# Shaping a helical minibinder against an HNH endonuclease 5 domain-containing protein

The site on this target, an HNH endonuclease 5 domain-containing protein, posed a mixed chemical problem: covering nonpolar side chains while accommodating the acidic groups around them. Nothing was measured here, as all structures and outcomes came from computational prediction.

Target sequence: MNKGYERKELYPIENVLSKILSTSMKKKAEGSVDFDGDGINMASQRYKVFKEKGTVCSSCGLKGLYFAKERSGNARRYHFNLYGLNDEGEEVMMTKDHIVPKSLGGTNELSNYQTMCEPCNMAKGKQI

Starting binder, 77 residues: MTERDRQIFAEFKRIRDALISQIKTLLAILAKVIRAGSSPSNKAAAKALNDMRDSLLSQLRSLRRAEVAKEEEVARR

Predicted starting complex, target first:
Amino acid sequence: MNKGYERKELYPIENVLSKILSTSMKKKAEGSVDFDGDGINMASQRYKVFKEKGTVCSSCGLKGLYFAKERSGNARRYHFNLYGLNDEGEEVMMTKDHIVPKSLGGTNELSNYQTMCEPCNMAKGKQI
Amino acid sequence: MTERDRQIFAEFKRIRDALISQIKTLLAILAKVIRAGSSPSNKAAAKALNDMRDSLLSQLRSLRRAEVAKEEEVARR
């Protein structure tokens, strides 16, 4: 239902992931990088997960195909969401997923994340 | 569901599969162009491929909307 993202533009994966701010590049106060007039927080951990762990779902193998610069609701700031296409031709969002759930002592360290499409991530949360 | 309905859904699937294949092929080409560097010709090629990507994705969305509308029509019978 809530597919109310305001989408501005699509970007090739490499064009987005090449702009990730390293921990040593704290010169930008907000971690903001300009993308066609919009500042995006490229210090966000989610982009690091996609870069380090890949853009393919660890569970079903669905490939991420492109980033969308978009924002939800009345948010002022844009961000990137990574999308693939399912067999019906529908966009499927890629997410970061805790390898060990927080409820079982999993951390928020990069080493404890993997790339997972939203349907697989939801299905994992419903299983034992 | 009638036999004509089945034929219509089969046509939706045939066109959808072709569009998805074209999009994936185009994105692979786009990735190679980006890796080749930022020469003026590579930038022009990348722009053309981006425009084609957006057009194909728009066609895919329109096709899916039409398919969903047909599914809902059949379900109402």

The target's L10, P12, L65, Y66 and L85 supplied the nonpolar surface, flanked by E9, E14 and an acidic turn from D87 to E90. The binder faced them with two helices. Each round made a pair of changes to the running best, initially the starting design.

## The acidic turn and the nonpolar strands

Round 1 combined R16V in helix 1 with R53I in helix 2. The arginines had hydrogen-bonded to the target backbone at D87 and L10, respectively. Modeling suggested a large loss of affinity. No reliable binding pose emerged, plausibly because valine could not replace R16's bond to the turn.

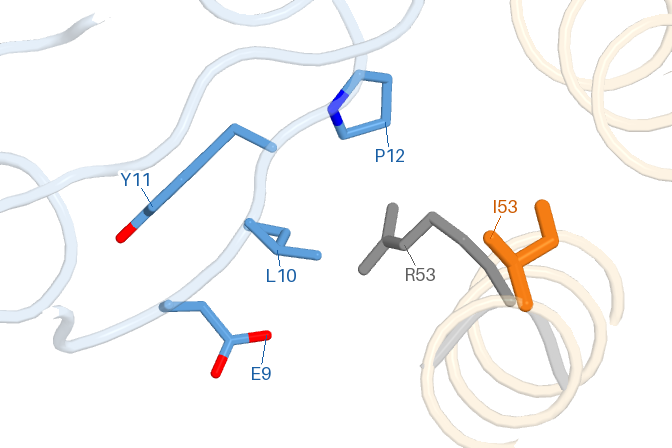
R53I overlaid on the earlier pose near target L10, with the old side chain gray, the new one orange and target residues blue. Here and below, any dashes link polar atoms that lie close in one sampled model; the text goes by what most predictions agree on, which may be fewer bonds.

Round 2 tried I20Y and L57S, where the original residues had rested against target G89 and Y66. Together, they appeared in the model to strongly disfavor binding. The binder's placement became uncertain, perhaps because serine left Y66 uncovered or tyrosine crowded the turn.

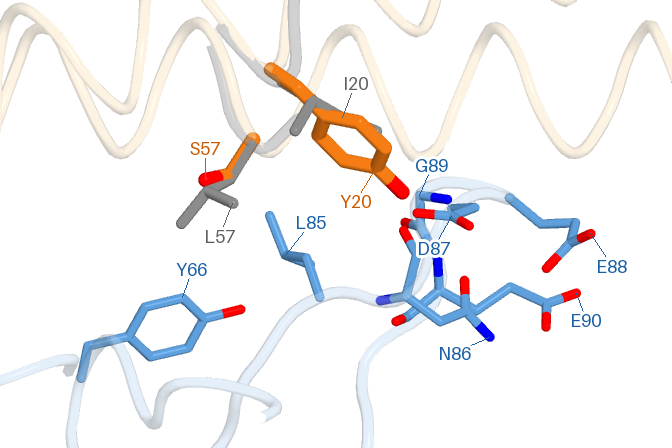
I20Y and L57S on the earlier pose, with target Y66 and L85 through E90.

Round 3 introduced L27K and R64I. L27 had touched target L65, while R64 had lain against E88 and formed a salt bridge with E90. The result was a much weaker predicted binder with no dependable pose. Burying a charge and removing a salt bridge could each have been costly.

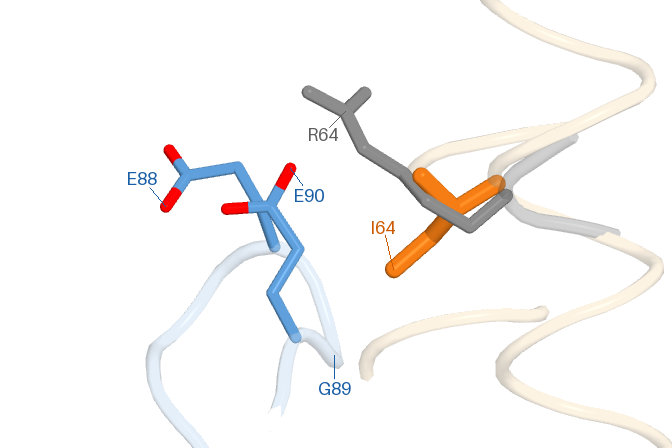
R64I on the earlier pose, beside target E88, G89 and E90.

Round 4 paired D54Y, replacing an aspartate near the like-charged target E9, with R64K at the E90 salt bridge. The computed complex was greatly destabilized and its geometry unclear. Lysine kept the charge but may have lacked arginine's reach, or tyrosine may have been too bulky.

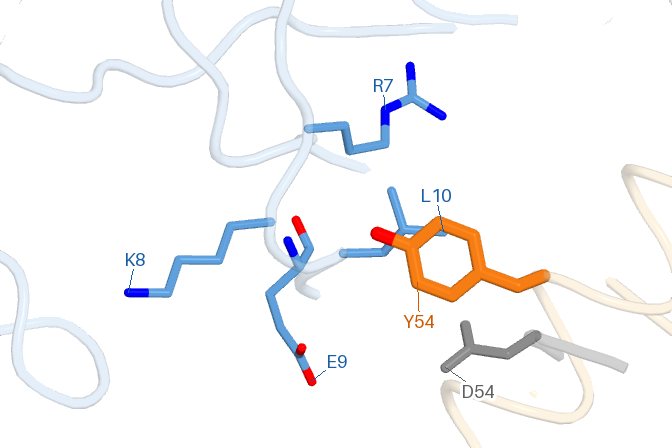
D54Y beside target R7 through L10.

Round 5 made L30V and L60F, at leucines that had covered target P12 and the L85/G89 patch, respectively. For predicted binding, this was highly detrimental. No convincing pose remained although both positions stayed nonpolar, suggesting that shape mattered too.

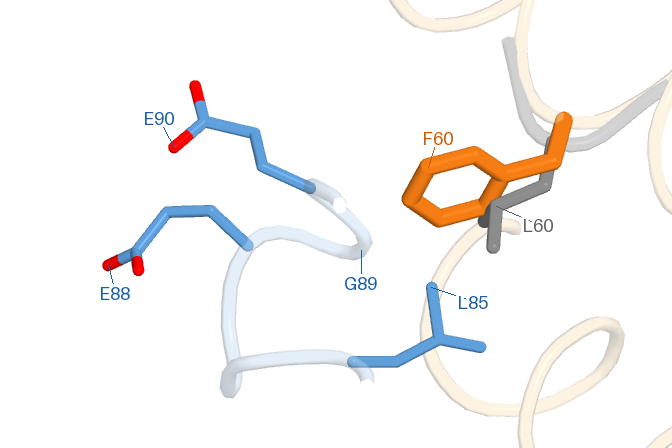
L60F on the earlier pose, near target L85 and G89.

Round 6 combined R16G and D17E. R16 had bonded to the target's D87 backbone and leaned on E88, while D17 had only grazed D87. The pair was predicted to fall far behind the running best, with no settled placement. Glycine removed the bonding side chain and may also have loosened the helix.

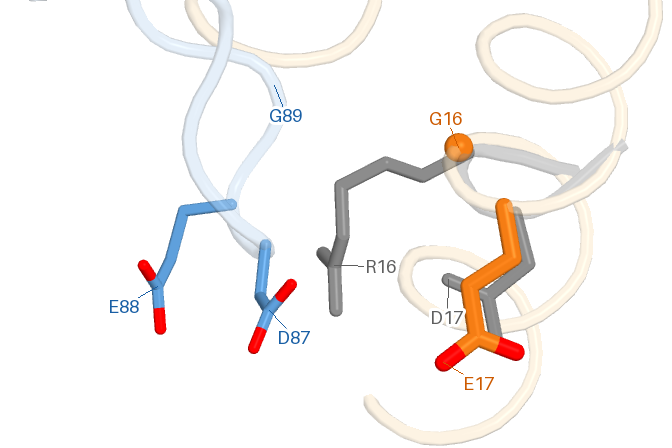
R16G and D17E on the earlier pose, facing target D87 through G89.

## The rim and the central patch

Round 7 made K24E in helix 1 and E71Q in helix 2, where neither residue had touched the target consistently. Modeling suggested a gain in affinity, and both changes entered the running best. E24 only brushed target L65 and Q71 made no lasting contact, so the contacts did not explain the gain.

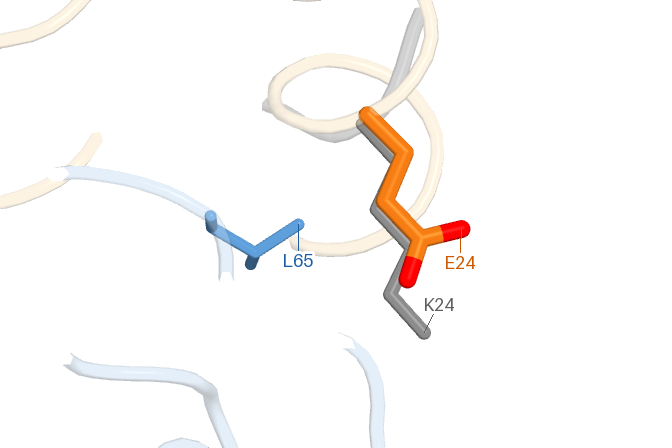
K24E beside target L65.

Round 8 coupled R16H, at the D87 backbone bond, with A31K, where alanine had skimmed target E14. As a pair, they appeared to disfavor predicted binding severely. The pose was unresolved. Histidine was probably too short to stand in for arginine, and lysine may not have fitted alanine's space.

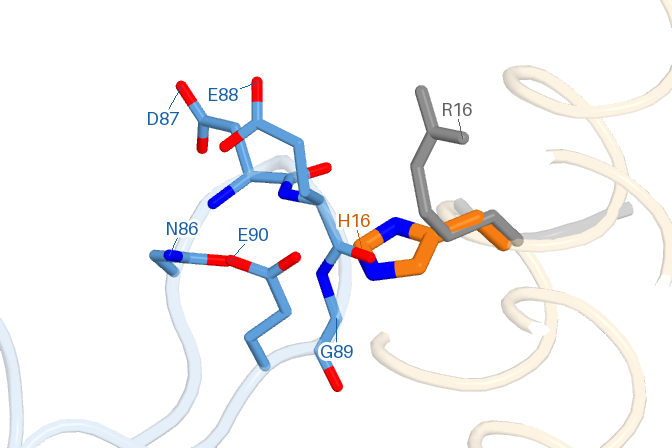
R16H on the earlier pose, against target N86 through E90.

Round 9 tested R16K and R64A, replacing the arginines that had held target D87, E88 and E90. This left a far weaker binder in the model, without a clear pose. Lysine's charge was apparently insufficient to hold the turn once both guanidinium groups, with their multiple hydrogen-bond donors, were gone.

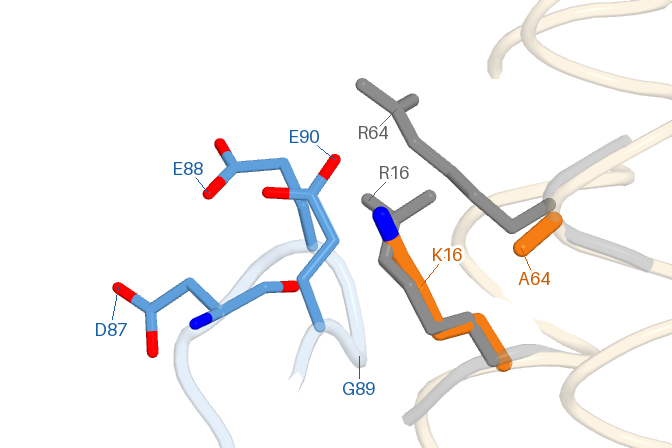
R16K and R64A on the earlier pose, around target D87 through E90.

Round 10 brought A31N, at the light contact with target E14, and L57T, where leucine had covered target Y66 and L85. The modeled complex was sharply destabilized and could not be placed reliably. Threonine, shorter and more polar, likely covered that patch poorly, though asparagine could have contributed.

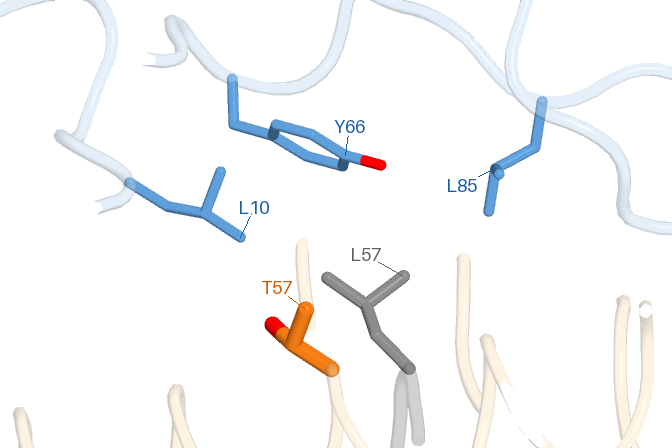
L57T on the earlier pose, near target L10, Y66 and L85.

Round 11 made I23A and L57N. Both original residues had contacted target L85, and L57 also Y66. The computed effect on binding was very harmful, and no trustworthy pose resulted. As with serine and threonine, a polar residue at 57 seemed ill suited, although none was tried alone.

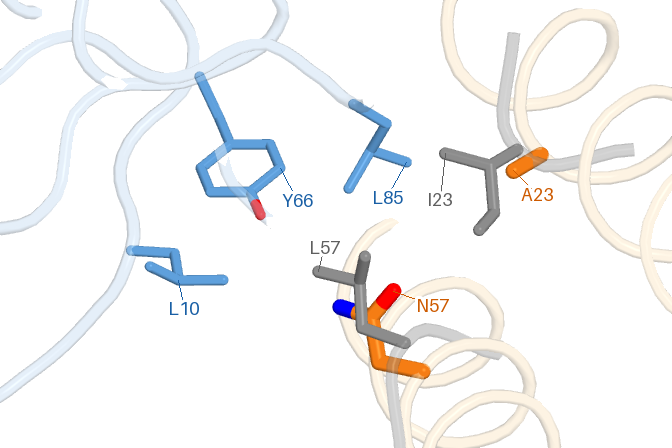
I23A and L57N on the earlier pose, with target L10, Y66 and L85.

## Backbone contacts and the E14 edge

Round 12 applied R16T and R53L to the arginines bonded to the target backbone at D87 and L10. The variant was expected to trail the running best by a wide margin. Its placement was indeterminate, plausibly because threonine could not reach the turn.

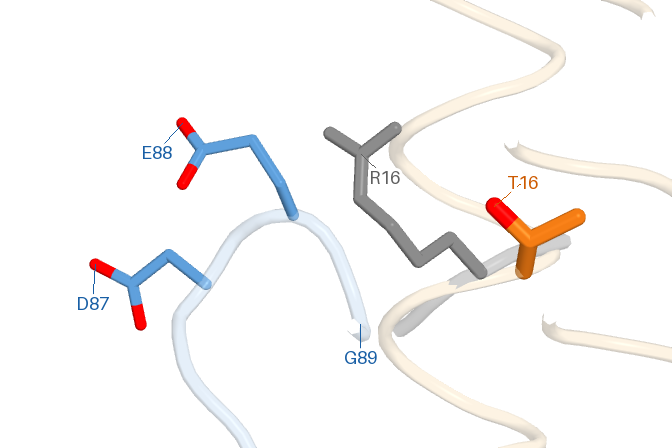
R16T on the earlier pose, beside target D87 through G89.

Round 13 joined R16E, at the D87 and E88 contact, with I34L, where isoleucine had met target P12 and E14. Modeling indicated a steep drop in affinity and gave no firm pose. Repulsion between the new glutamate and the acidic turn seemed a likelier cause than the conservative leucine swap.

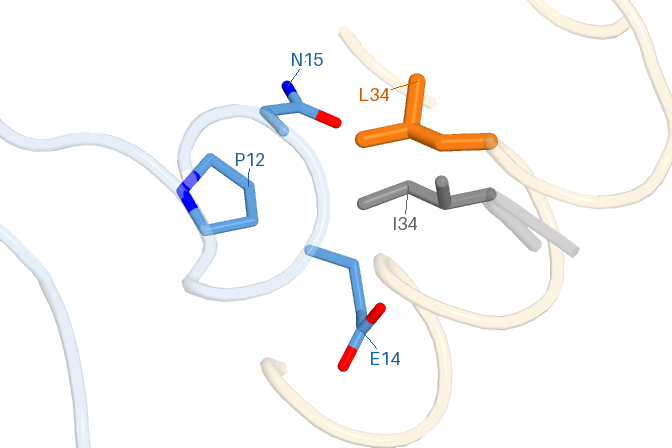
I34L near target P12, E14 and N15.

Round 14 tried I20K and R35Y. In the running best, I20 had only skirted target N86, D87 and G89, while R35 had formed a salt bridge with E14. Jointly, the changes appeared strongly unfavorable to modeled binding. With no reliable pose, the cause was unclear, though a bulky ring at 35 may have fitted badly.

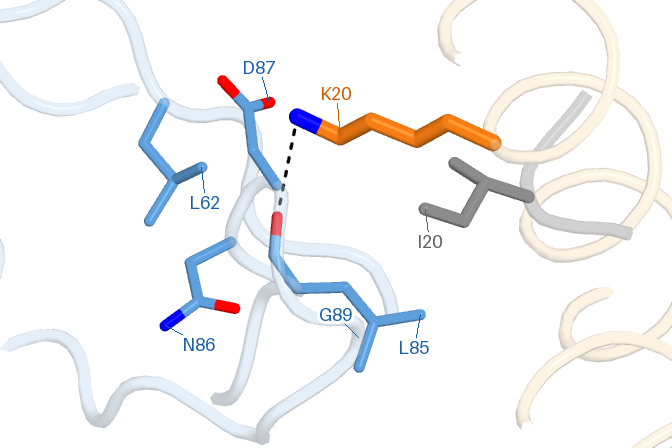
I20K near target L85, N86, D87 and G89.

Round 15 combined I20K, at that same loose contact, with R53I, where arginine had touched target L10 and bonded to its backbone. This produced a far stronger predicted binder, which became the running best. K20 lay against target L85 and hydrogen-bonded to the N86 backbone, while I53 kept nonpolar contact with L10. Binder R16, E24 and L27 gained packing against G89, L65 and Y66, respectively, while I23 lost its packing on L85 and I34 on P12 and E14.

Lysine plausibly suited this boundary, laying its carbon chain on leucine and offering its amine to the backbone. Yet each change had appeared in a much poorer pair, in rounds 1 and 14. That cast suspicion on their former partners, R16V and R35Y, though K20 and I53 may also have needed each other.

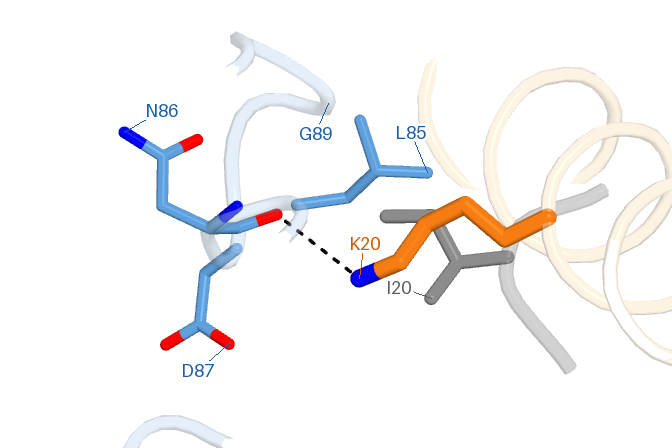
I20K with target L85, N86, D87 and G89.

## Around L85 and the flanking charges

Round 16 made K20R, at the contact with target L85 and N86, and S58K, where serine had no regular target partner. The predicted stability of the complex was essentially unchanged, so neither was kept. R20 still covered L85 but bonded to that residue's backbone instead, and K58 stayed uninvolved. Either long, basic side chain seemed able to serve at 20.

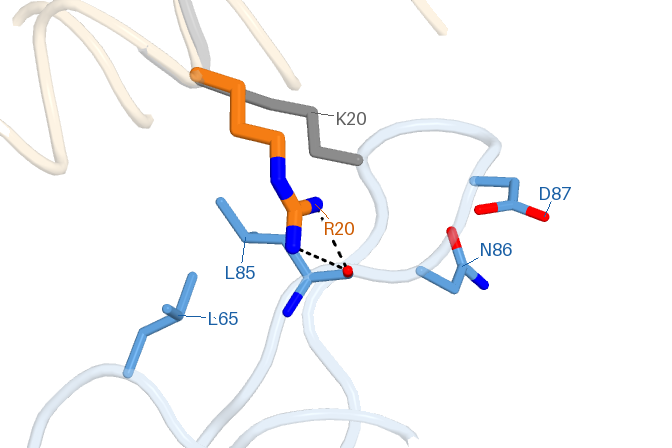
K20R near target L65, L85, N86 and D87.

Round 17 paired R35A, at the salt bridge to target E14, with D54T, where aspartate had lightly touched L10. For computed binding this was about neutral, and the running best stood. A35 just reached target N15, and T54 still grazed L10. The salt bridge thus looked dispensable here, hinting that round 14 had suffered more from adding tyrosine than from losing arginine.

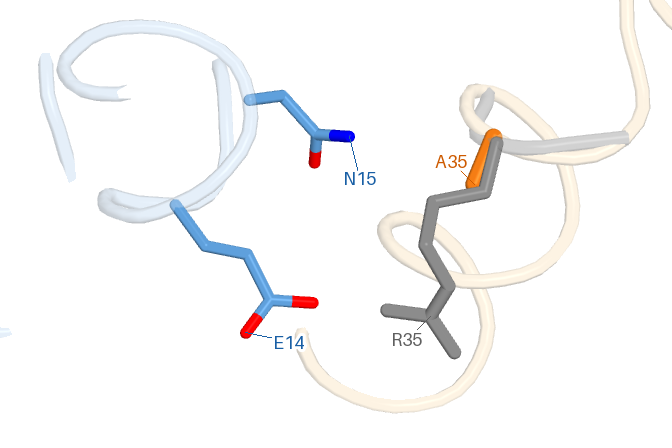
R35A beside target E14 and N15.

Round 18 tested E24R and L60F, whose original residues had rested on target L65 and L85. The pair was predicted to come out behind the running best and was dropped. R24 retained L65, and F60 spread across target L85, G89 and E90. However, binder R16 lost its packing on G89 and R64 on E90, while D17 approached the like-charged D87. K20 traded its N86 bond for one to the L85 backbone and a salt bridge with D87. The larger ring may have displaced the arginines, consistent with round 5, though its effect was never isolated.

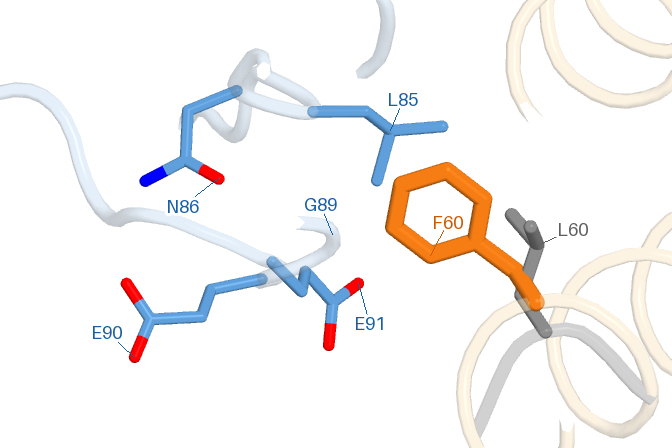
L60F against target L85, G89 and E90.

## What the target wanted

The best design came from round 15. It carried I20K, K24E, R53I and E71Q and was predicted to bind far better than the start.

Final binder: MTERDRQIFAEFKRIRDALKSQIETLLAILAKVIRAGSSPSNKAAAKALNDMIDSLLSQLRSLRRAEVAKQEEVARR

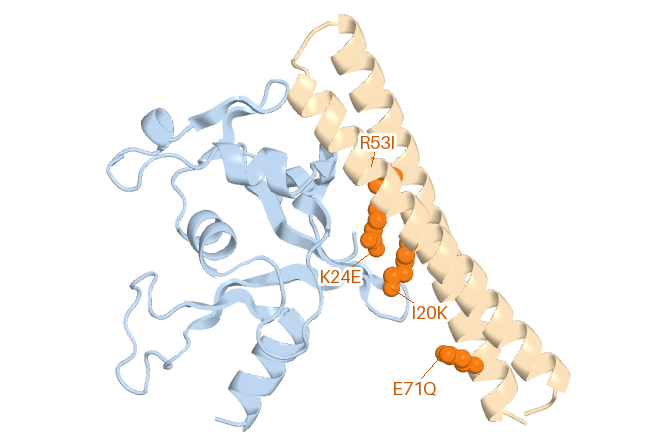
The final complex, with the target pale blue, the binder pale orange and side chains differing from the start as orange spheres.

The predictions favored holding the acidic turn with arginines at binder positions 16 and 64, plus lysine or arginine at 20 to reach the neighboring backbone. Over the nonpolar surface they favored aliphatic side chains: binder L27 on target L65 and Y66, L30 on P12, I53 on L10, L57 on Y66 and L85, and L60 on L85. The best model also placed binder E24 on L65, a small A31 against P12 and E14, and N50 in a hydrogen bond with the L10 backbone.

Alanine at 35, threonine at 54 and lysine at 58 were tolerated. With the caution that every change came paired, the predictions argued against replacing R16 or R64, putting polar residues at 27 or 57, or introducing aromatic rings at 20, 35, 54 or 60.